# Fitting an antibody to an acidic site on a DUF2007 protein

How does an antibody grip a surface made largely of carboxylates and small residues? Acidic side chains need polar partners to repay the cost of shedding water, while alanine and glycine offer little to hold beyond methyl groups and backbone. This is the problem posed by our target, a DUF2007 domain-containing protein from Alphaproteobacteria.

Target sequence: MIEIFATDNNVIISRISALFDGAEVPFVVLGNHASLLGGGIMGIGQRVMVEEEYIPHALRLIREIGLESDVDFAAGLE

Starting antibody Fv: VH: EVKLVESGGGLVKPGGSLKLSCTASGIDISKRTTSWVRQIPEKRLEWVASIRKSGFTYYPDSVKGRFTISRDNVRNILYLQMSSLRSEDTALYYCARGSRFDYWGQGTLVTVSS VL: DIVMTQAAFSNPVTLGTSASISCRSTKSFDPNSWGNFLYWYLQKPGQSPQLLIYQGSNLASGVPDRFSSSGSGTDFTLRISRVEAEDVGVYYCAQVYLNKYTFGGGTKLEIK

Predicted structure:
Amino acid sequence: MIEIFATDNNVIISRISALFDGAEVPFVVLGNHASLLGGGIMGIGQRVMVEEEYIPHALRLIREIGLESDVDFAAGLE
Amino acid sequence: EVKLVESGGGLVKPGGSLKLSCTASGIDISKRTTSWVRQIPEKRLEWVASIRKSGFTYYPDSVKGRFTISRDNVRNILYLQMSSLRSEDTALYYCARGSRFDYWGQGTLVTVSS
Amino acid sequence: DIVMTQAAFSNPVTLGTSASISCRSTKSFDPNSWGNFLYWYLQKPGQSPQLLIYQGSNLASGVPDRFSSSGSGTDFTLRISRVEAEDVGVYYCAQVYLNKYTFGGGTKLEIK
């Protein structure tokens, strides 16, 4: 699974989770997993992960509901 | 107009610490990825840290555990705290905008020498 | 670890002709991969680097369409048609994979 975006907005997570469930896009939501010392990931939100084969569909769904400016896309997926 | 101005570079001994600043204008650093990239003059570029809009941070193994990227979103300043400095950390340090590095500052020189 | 390899110098080119700059990566670029993207940068003499090409083949803002990028697998090429004097500098490829960046060593474009 590959991260497609992060956000600290629970409303956005809920909306996108419902969208992906309805479209049968398998996904996982990960909370803050940051290690603080020296090069771990340090964040205050949640990350949404999908299997690579679903990424084009997942990105299209997010853009269709107009949320592309409201999420923090992983590098290169913007 | 986007403007990125790095500062805080200088001469430091091996094992020392240094904190770099990048003052941004024309961009809100809380709404974009911002990064540090270093360069030995007229040689290889090396990415050294990123902080995403969400606050997640990323580092290469070469600096992990020694460098910390952070930001002050109110003052619009990006930081790089460097510790346990080595001679191979000698470089010109740029801050860069976005996940694609579409704008770069002029850089600040860090020299690590006994 | 990803290693990006570039020759230090291009073949010299005459102004107004085409140039090609090659980049090789130890991490294969698959057109269907969504966590792995290629970038190109130019550093003109005495200047900071500037973005030319992002996410494989997209031209950055203000970059003329005589610049293009192609390639797949491990081999990538930046093409410059109708080379101008302002194109002199060092060209870097870079790969982003899972939010981490790796740069090539840079290729200096030589005129004549």

All structures and binding outcomes here are in silico predictions, not measurements. Antibody residues carry a VH or VL label and are numbered sequentially along each chain; unlabelled residues belong to the target. Each variant is built on, and compared with, the best design so far, called the parent.

## 1. VH R52N, VH Y58F and VL L98M

VH Arg52, in CDR-H2, forms salt bridges with Glu3 and Asp72 and hydrogen-bonds to the Asp72 backbone. VH Tyr58 only grazes Glu3, and VL Leu98 grazes Ile2. With these three mutations, the antibody is predicted to end up binding worse.

The model cannot place the variant reliably. Losing the arginine's charge is a plausible cause, but the mutations cannot be judged separately. The starting design remains the parent.

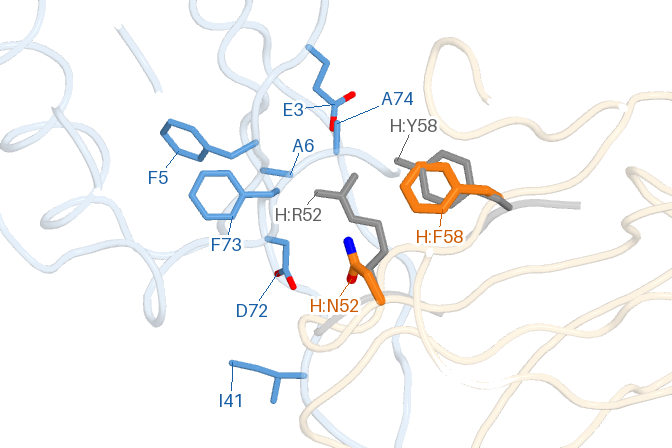
VH R52N and VH Y58F near Glu3 and Asp72, with old side chains in gray, new ones in orange and target residues in blue. These views use one predicted model apiece and draw its polar contacts as dashes; some don't hold up in repeat predictions, and the text doesn't count them.

## 2. VL G35I and VL K100L

VL Gly35, in CDR-L1, lies in faint contact with Ile2 and Glu52, while VL Lys100, in CDR-L3, has no stable partner on the target. The computed effect on binding is an improvement.

VL Ile35 now rests against Glu52, and VL Leu100 stays clear of the target. Isoleucine may fill space that glycine leaves empty, although either mutation could be responsible. Both are carried forward.

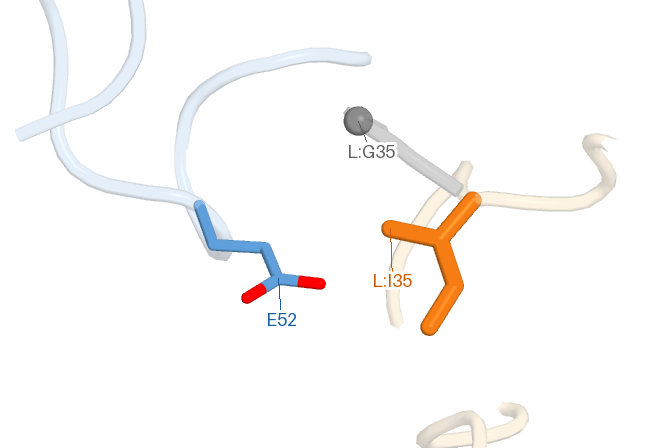
VL G35I beside Glu52, with the old binder laid onto the new pose.

## 3. VL S33T, VL Q55R and VL L98I

VL Ser33 brushes Glu52, Glu53 and Pro56. VL Gln55 hydrogen-bonds to the backbone of Gly76 and Glu78, and VL Leu98 leans on Ile2. This variant's affinity is estimated to be lower than the parent's.

VL Thr33 meets Pro56 and VL Ile98 reaches both Ile2 and Leu77, but VL Arg55 keeps only the Glu78 bond. The lost Gly76 bond may matter, though CDR-H2 contacts also rearrange. The mutations are dropped.

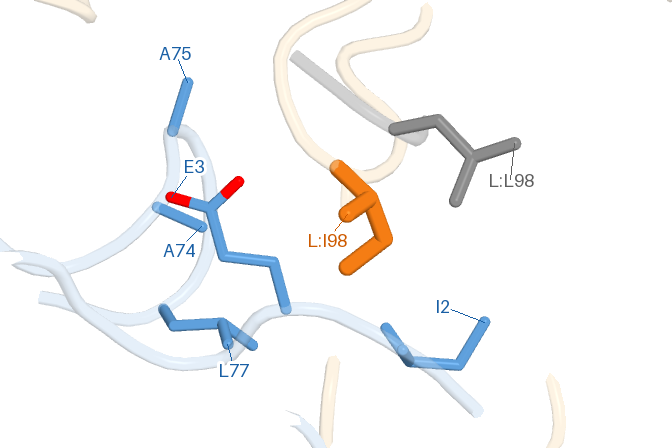
VL L98I with Ile2, Glu3 and Leu77.

## 4. VH R52N and VH F56Y

VH Arg52 bridges Glu3 and Asp72, and nearby VH Phe56 lies against Ala6, Met42, Gly43 and Arg47. The antibody ends up binding far worse in the model.

No dependable pose emerges. Asparagine is too short and lacks the charge to replace both salt bridges, which is a likely explanation, but the hydroxyl added by VH Tyr56 could contribute. The parent stands.

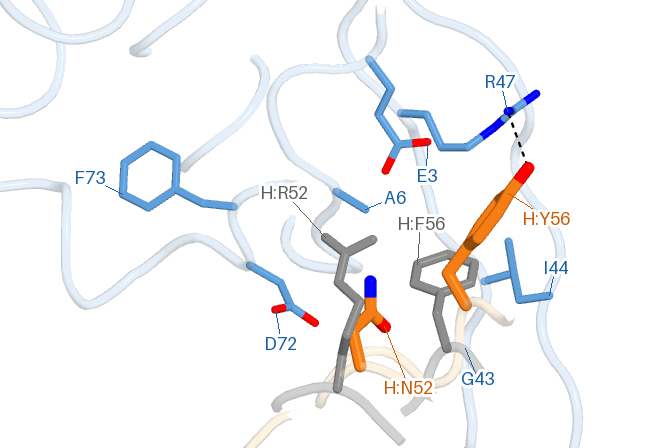
VH R52N and VH F56Y among Glu3, Ala6, Arg47 and Asp72.

## 5. VH G55L, VH F56L and VH Y59F

VH Gly55 skims Ile41, Met42 and Gly43, next to the patch covered by VH Phe56. VH Tyr59 rests on Gly38 and Gly39. The predicted effect on binding is a reduction.

VH Leu55 and VH Phe59 find no lasting contact, and VH Leu56 only brushes Ala6 and Asn32. Leucine may cover this patch less well than a flat ring, but all three positions lose contact together. None of the mutations is kept.

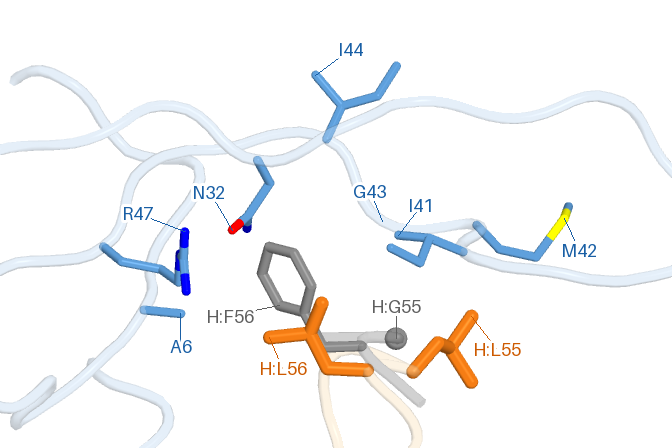
VH G55L and VH F56L near Ala6, Asn32, Met42 and Arg47.

## 6. VH Y59D and VL Y101F

VH Tyr59 sits against Gly38 and Gly39, while VL Tyr101, in CDR-L3, touches Ala75. Estimated affinity falls below that of the parent.

Neither replacement holds a steady contact. Aspartate removes a broad ring, whereas phenylalanine removes only a hydroxyl, which may help position VL Tyr101. Their shares of the loss are unknown, and both tyrosines stay.

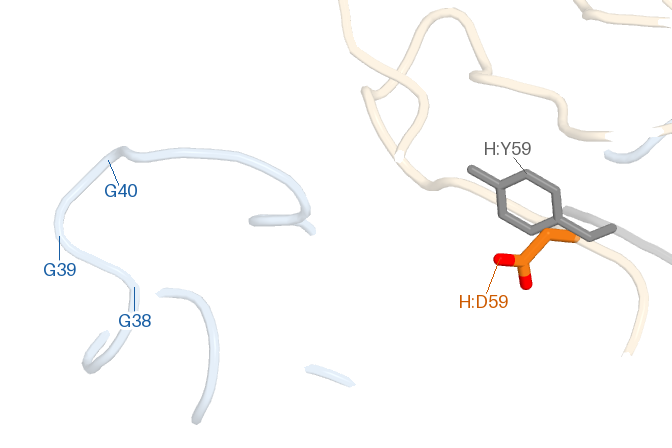
VH Y59D beside Gly38, Gly39 and Gly40.

## 7. VH R52D

This mutation reverses the charge of VH Arg52, the partner of Glu3 and Asp72. The antibody is predicted to end up binding far worse.

The model finds no convincing pose, and here a single mutation is responsible. Aspartate cannot form the salt bridges and probably repels both carboxylates. Together with the asparagine variants, this suggests that the arginine anchors the interface, and it is retained.

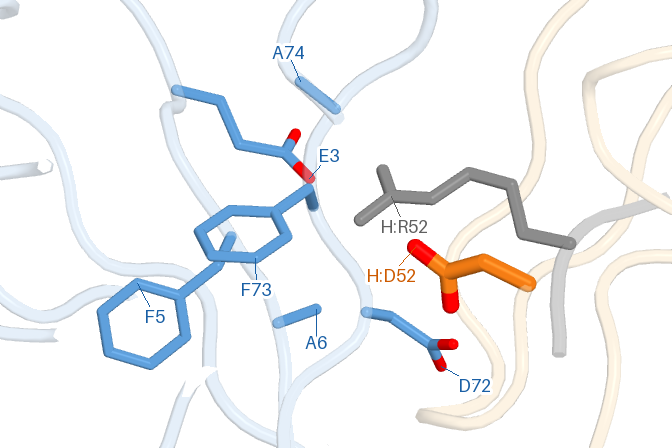
VH R52D near Glu3, Asp72 and Phe73.

## 8. VL N99I

VL Asn99, in CDR-L3, hydrogen-bonds to the backbone of Ala75. The modelled effect of isoleucine on binding is a large reduction.

The complex can no longer be placed with confidence. Isoleucine has no side-chain group to make that bond, and its branched shape may fit poorly so close to the target backbone. The parent keeps its asparagine.

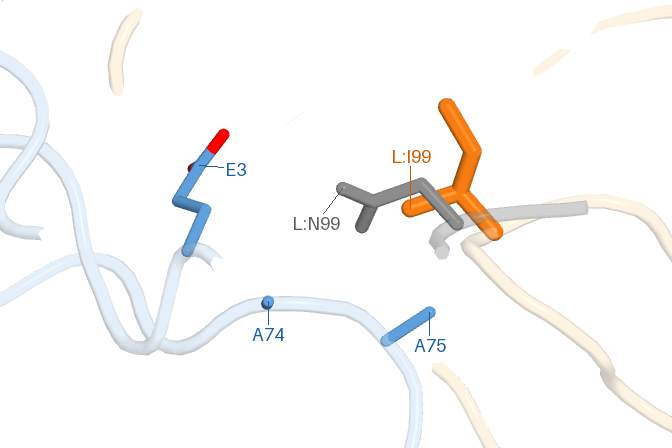
VL N99I with Glu3, Ala74 and Ala75.

## 9. VH F56E

The ring of VH Phe56 covers Ala6, Met42, Gly43 and Arg47. The glutamate variant's affinity is estimated to be lower than the parent's.

VH Glu56 makes no stable contact, even with Arg47, and the pose shifts. VH Arg32 gains a salt bridge to Glu78 while several CDR-H2 contacts disappear. The patch appears to suit a ring better than a complementary charge, so phenylalanine stays.

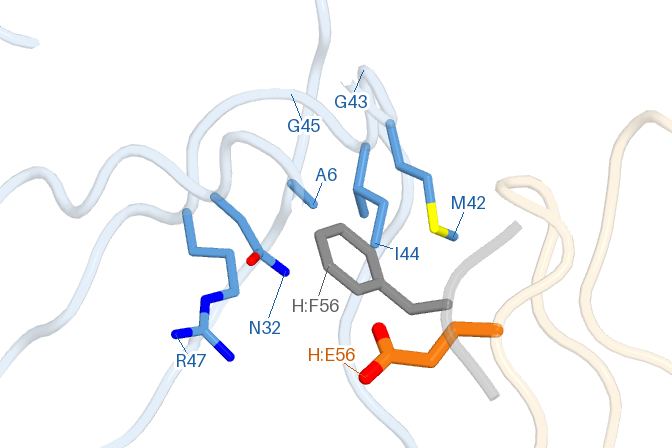
VH F56E near Ala6, Met42, Gly43 and Arg47.

## 10. VH S99Y

VH Ser99, in CDR-H3, hydrogen-bonds to Glu78. With tyrosine here, the antibody is expected to bind worse.

VH Tyr99 bonds to Asp72 and the Phe73 backbone and lies along Phe73, Ala74, Ala75 and Glu78. These added contacts do not explain the decline. Perhaps the lost Glu78 bond, or the accompanying rearrangement around CDR-H2, outweighs them. Serine is kept.

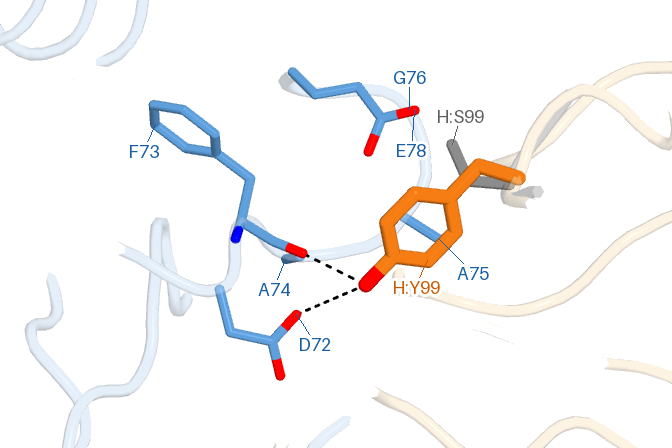
VH S99Y alongside Asp72, Phe73, Ala75 and Glu78.

## 11. VH S54K

VH Ser54 sits against Asp72 and hydrogen-bonds to it through both backbone and side chain. The computed effect of lysine on binding is a reduction.

VH Lys54 gains a salt bridge to Asp8 and a backbone bond with Ile44, but loses the side-chain bond to Asp72. A short, well-placed hydroxyl may be worth more here than a charge on a flexible arm. The parent is unchanged.

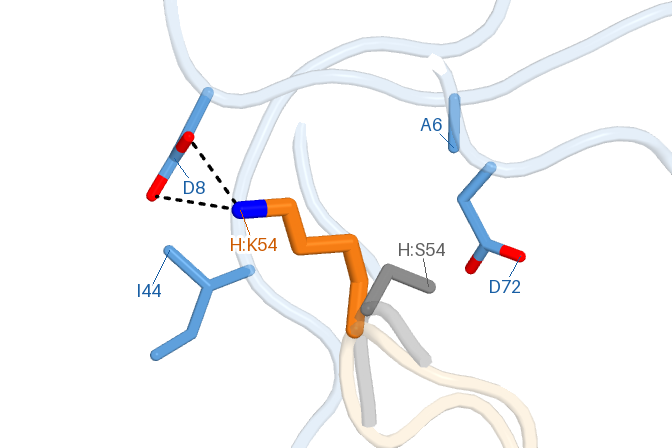
VH S54K with Asp8, Ile44 and Asp72.

## 12. VL L98N

VL Leu98 makes a nonpolar contact with Ile2. The asparagine variant's affinity is estimated to be higher than the parent's.

VL Asn98 still touches Ile2 and adds a hydrogen bond to the Glu3 backbone. VL Asn99 gains a bond to Glu3, and VH Arg52 one to the Phe73 backbone. This richer polar network probably outweighs the loss of VH Tyr59's glycine contacts and VH Lys53's bond to Val71. The variant becomes the parent.

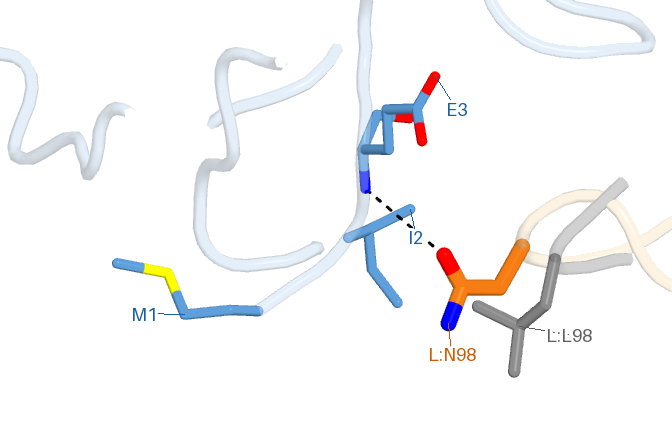
VL L98N beside Met1, Ile2 and Glu3.

## 13. VL Y101G

VL Tyr101 rests on Ala75. With its side chain removed, the antibody is predicted to end up binding worse.

VL Gly101 has no steady contact, and VL Asn98 loses its bond to Glu3, despite some gains in CDR-L1. The tyrosine may both cover Ala75 and brace CDR-L3, which glycine would make more flexible. The mutation is discarded.

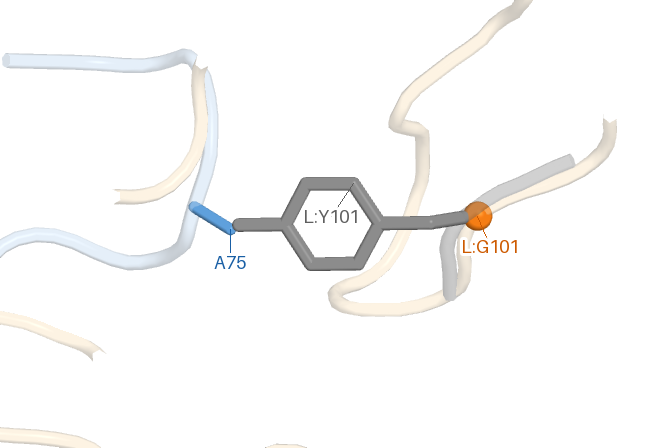
VL Y101G near Ala75.

## 14. VL I35G and VL N98L

Both mutations restore starting residues. In the current parent, VL Ile35 has no stable target contact, while VL Asn98 touches Ile2 and bonds to the Glu3 backbone. The predicted effect on binding is a reduction.

VL Gly35 grazes Leu77, and VL Leu98 keeps only Ile2. The bonds from VL Asn99 to Glu3 and VH Arg52 to Phe73 vanish, as does a salt bridge from VL Lys27 to Glu52. This fits the benefit inferred for VL Asn98 but leaves the role of VL Ile35 unresolved. Both stay.

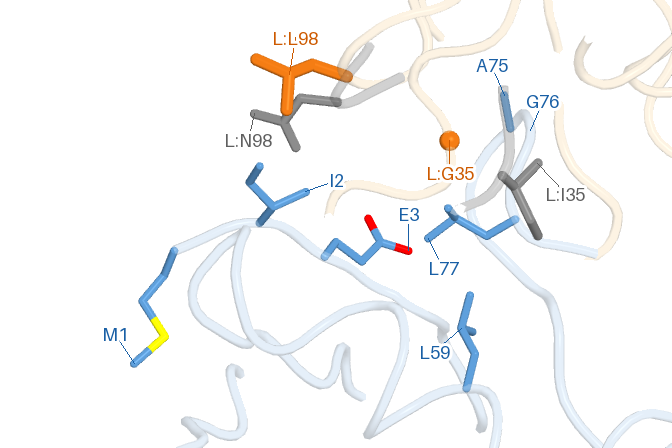
VL I35G and VL N98L with Ile2, Glu3 and Leu77.

## 15. VH S54T, VL F37P and VL L38F

VH Ser54 hydrogen-bonds to Asp72 through backbone and side chain. In CDR-L1, VL Phe37 lies against Gly76 and Leu77, and VL Leu38 has no steady target contact. Estimated affinity rises above that of the parent.

VH Thr54 preserves the Asp72 bonds and also reaches Ala6, plausibly through its extra methyl group. VL Pro37 keeps only Gly76, and VL Phe38 stays off the target. VL Ile35 settles against Glu52 and Ile55, perhaps because the loop is reshaped, while VL Asn98 loses its Glu3 bond. All three mutations are carried forward, with the credit undivided.

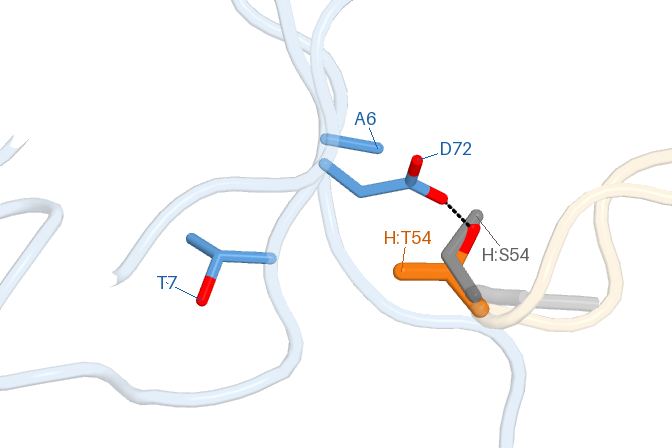
VH S54T with Ala6, Thr7 and Asp72.

## 16. VL V96L and VL Y101T

VL Val96 and VL Tyr101 both press against Ala75. With leucine and threonine in their places, the antibody binds far worse in the model.

VL Leu96 only brushes Gly76, and VL Thr101 makes no lasting contact. VL Ile35 and VL Pro37 also slip from their partners. Disturbing both sides of the Ala75 contact probably unsettles the wider VL interface. Neither mutation is kept.

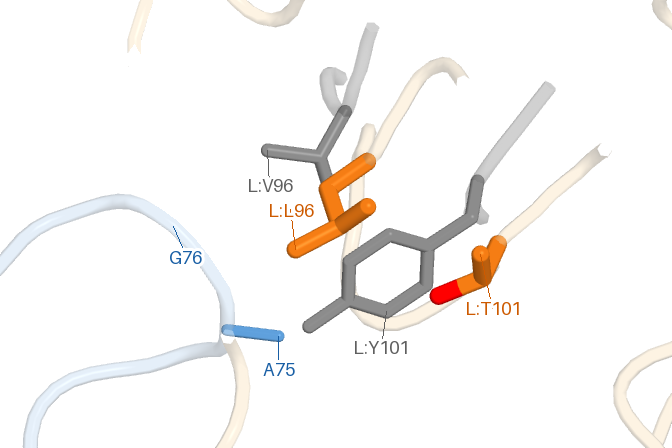
VL V96L and VL Y101T near Ala75 and Gly76.

## 17. VH Y58N

In this parent, VH Tyr58 hydrogen-bonds to Glu3. The computed effect of asparagine on binding is neutral.

VH Asn58 loses that contact and VH Arg52 loses its Phe73 bond, while VH Phe56 gains Asn32. The tyrosine's bond may add little because Glu3 has other partners. Without a gain, the parent stands.

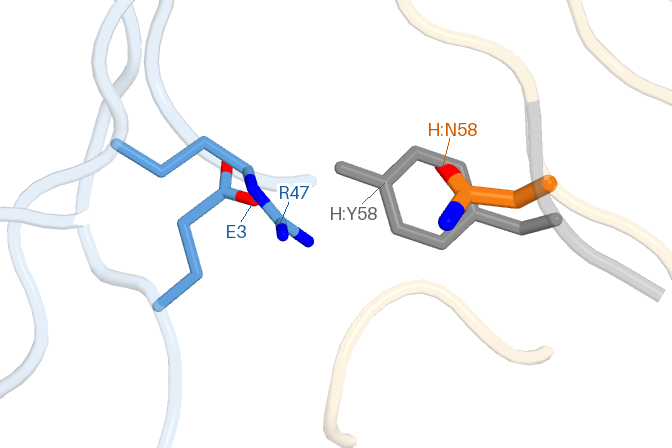
VH Y58N near Glu3 and Arg47.

## 18. VH R32D

VH Arg32, in CDR-H1, has no stable contact with the target. The aspartate variant's affinity is estimated to be close to the parent's.

VH Asp32 makes no steady contact either. Unlike at VH position 52, charge reversal is tolerated, presumably because this residue lies away from the target's carboxylates. The mutation is not carried forward.

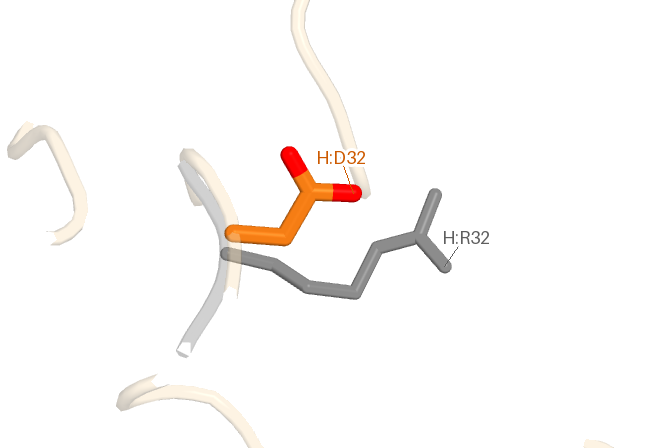
VH R32D, with no target residue close enough to be drawn.

## The final design

The best design is variant 15, which carries VH S54T and VL G35I, F37P, L38F, L98N and K100L. It is predicted to bind far better than the starting antibody, with a confidently modelled interface.

Final sequence: VH: EVKLVESGGGLVKPGGSLKLSCTASGIDISKRTTSWVRQIPEKRLEWVASIRKTGFTYYPDSVKGRFTISRDNVRNILYLQMSSLRSEDTALYYCARGSRFDYWGQGTLVTVSS VL: DIVMTQAAFSNPVTLGTSASISCRSTKSFDPNSWINPFYWYLQKPGQSPQLLIYQGSNLASGVPDRFSSSGSGTDFTLRISRVEAEDVGVYYCAQVYNNLYTFGGGTKLEIK

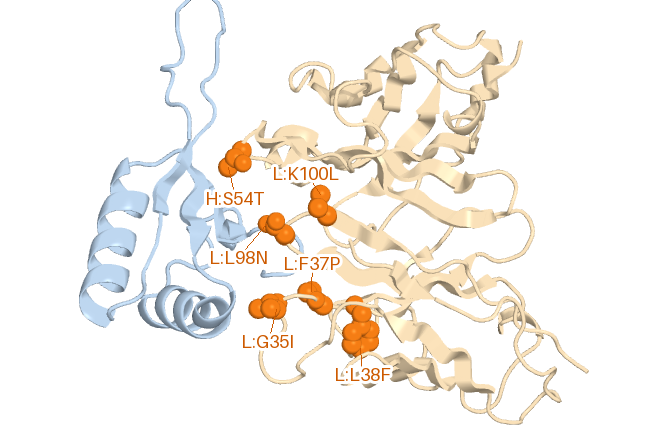
The final complex, with the target pale blue, the binder pale orange and side chains that differ from the start as orange spheres.

## What this target wants

The predictions favor a long, positive side chain at VH position 52, where arginine bridges Glu3 and Asp72. Around it, they favor a small hydroxyl-bearing residue at VH 54 for Asp72, phenylalanine at VH 56 against Ala6 and Arg47, and serine at VH 99 for Glu78.

In VL, they favor asparagine at both 98 and 99, facing Ile2, Glu3 and the Ala75 backbone. Tyrosine at VL 101 covers Ala75, with valine at VL 96 alongside. VL Ile35, against Glu52 and Ile55, and VL Pro37, against Gly76, belong to improved variants but are never tested alone.

The modelled results argue against acidic residues at VH 52 or 56, tyrosine at VH 99, lysine at VH 54, isoleucine at VL 99 and removal of the ring at VL 101. VH 32 and VH 58 appear more forgiving. Extra contacts or positive charge do not reliably help here: the predictions favor compact additions that preserve the polar anchors.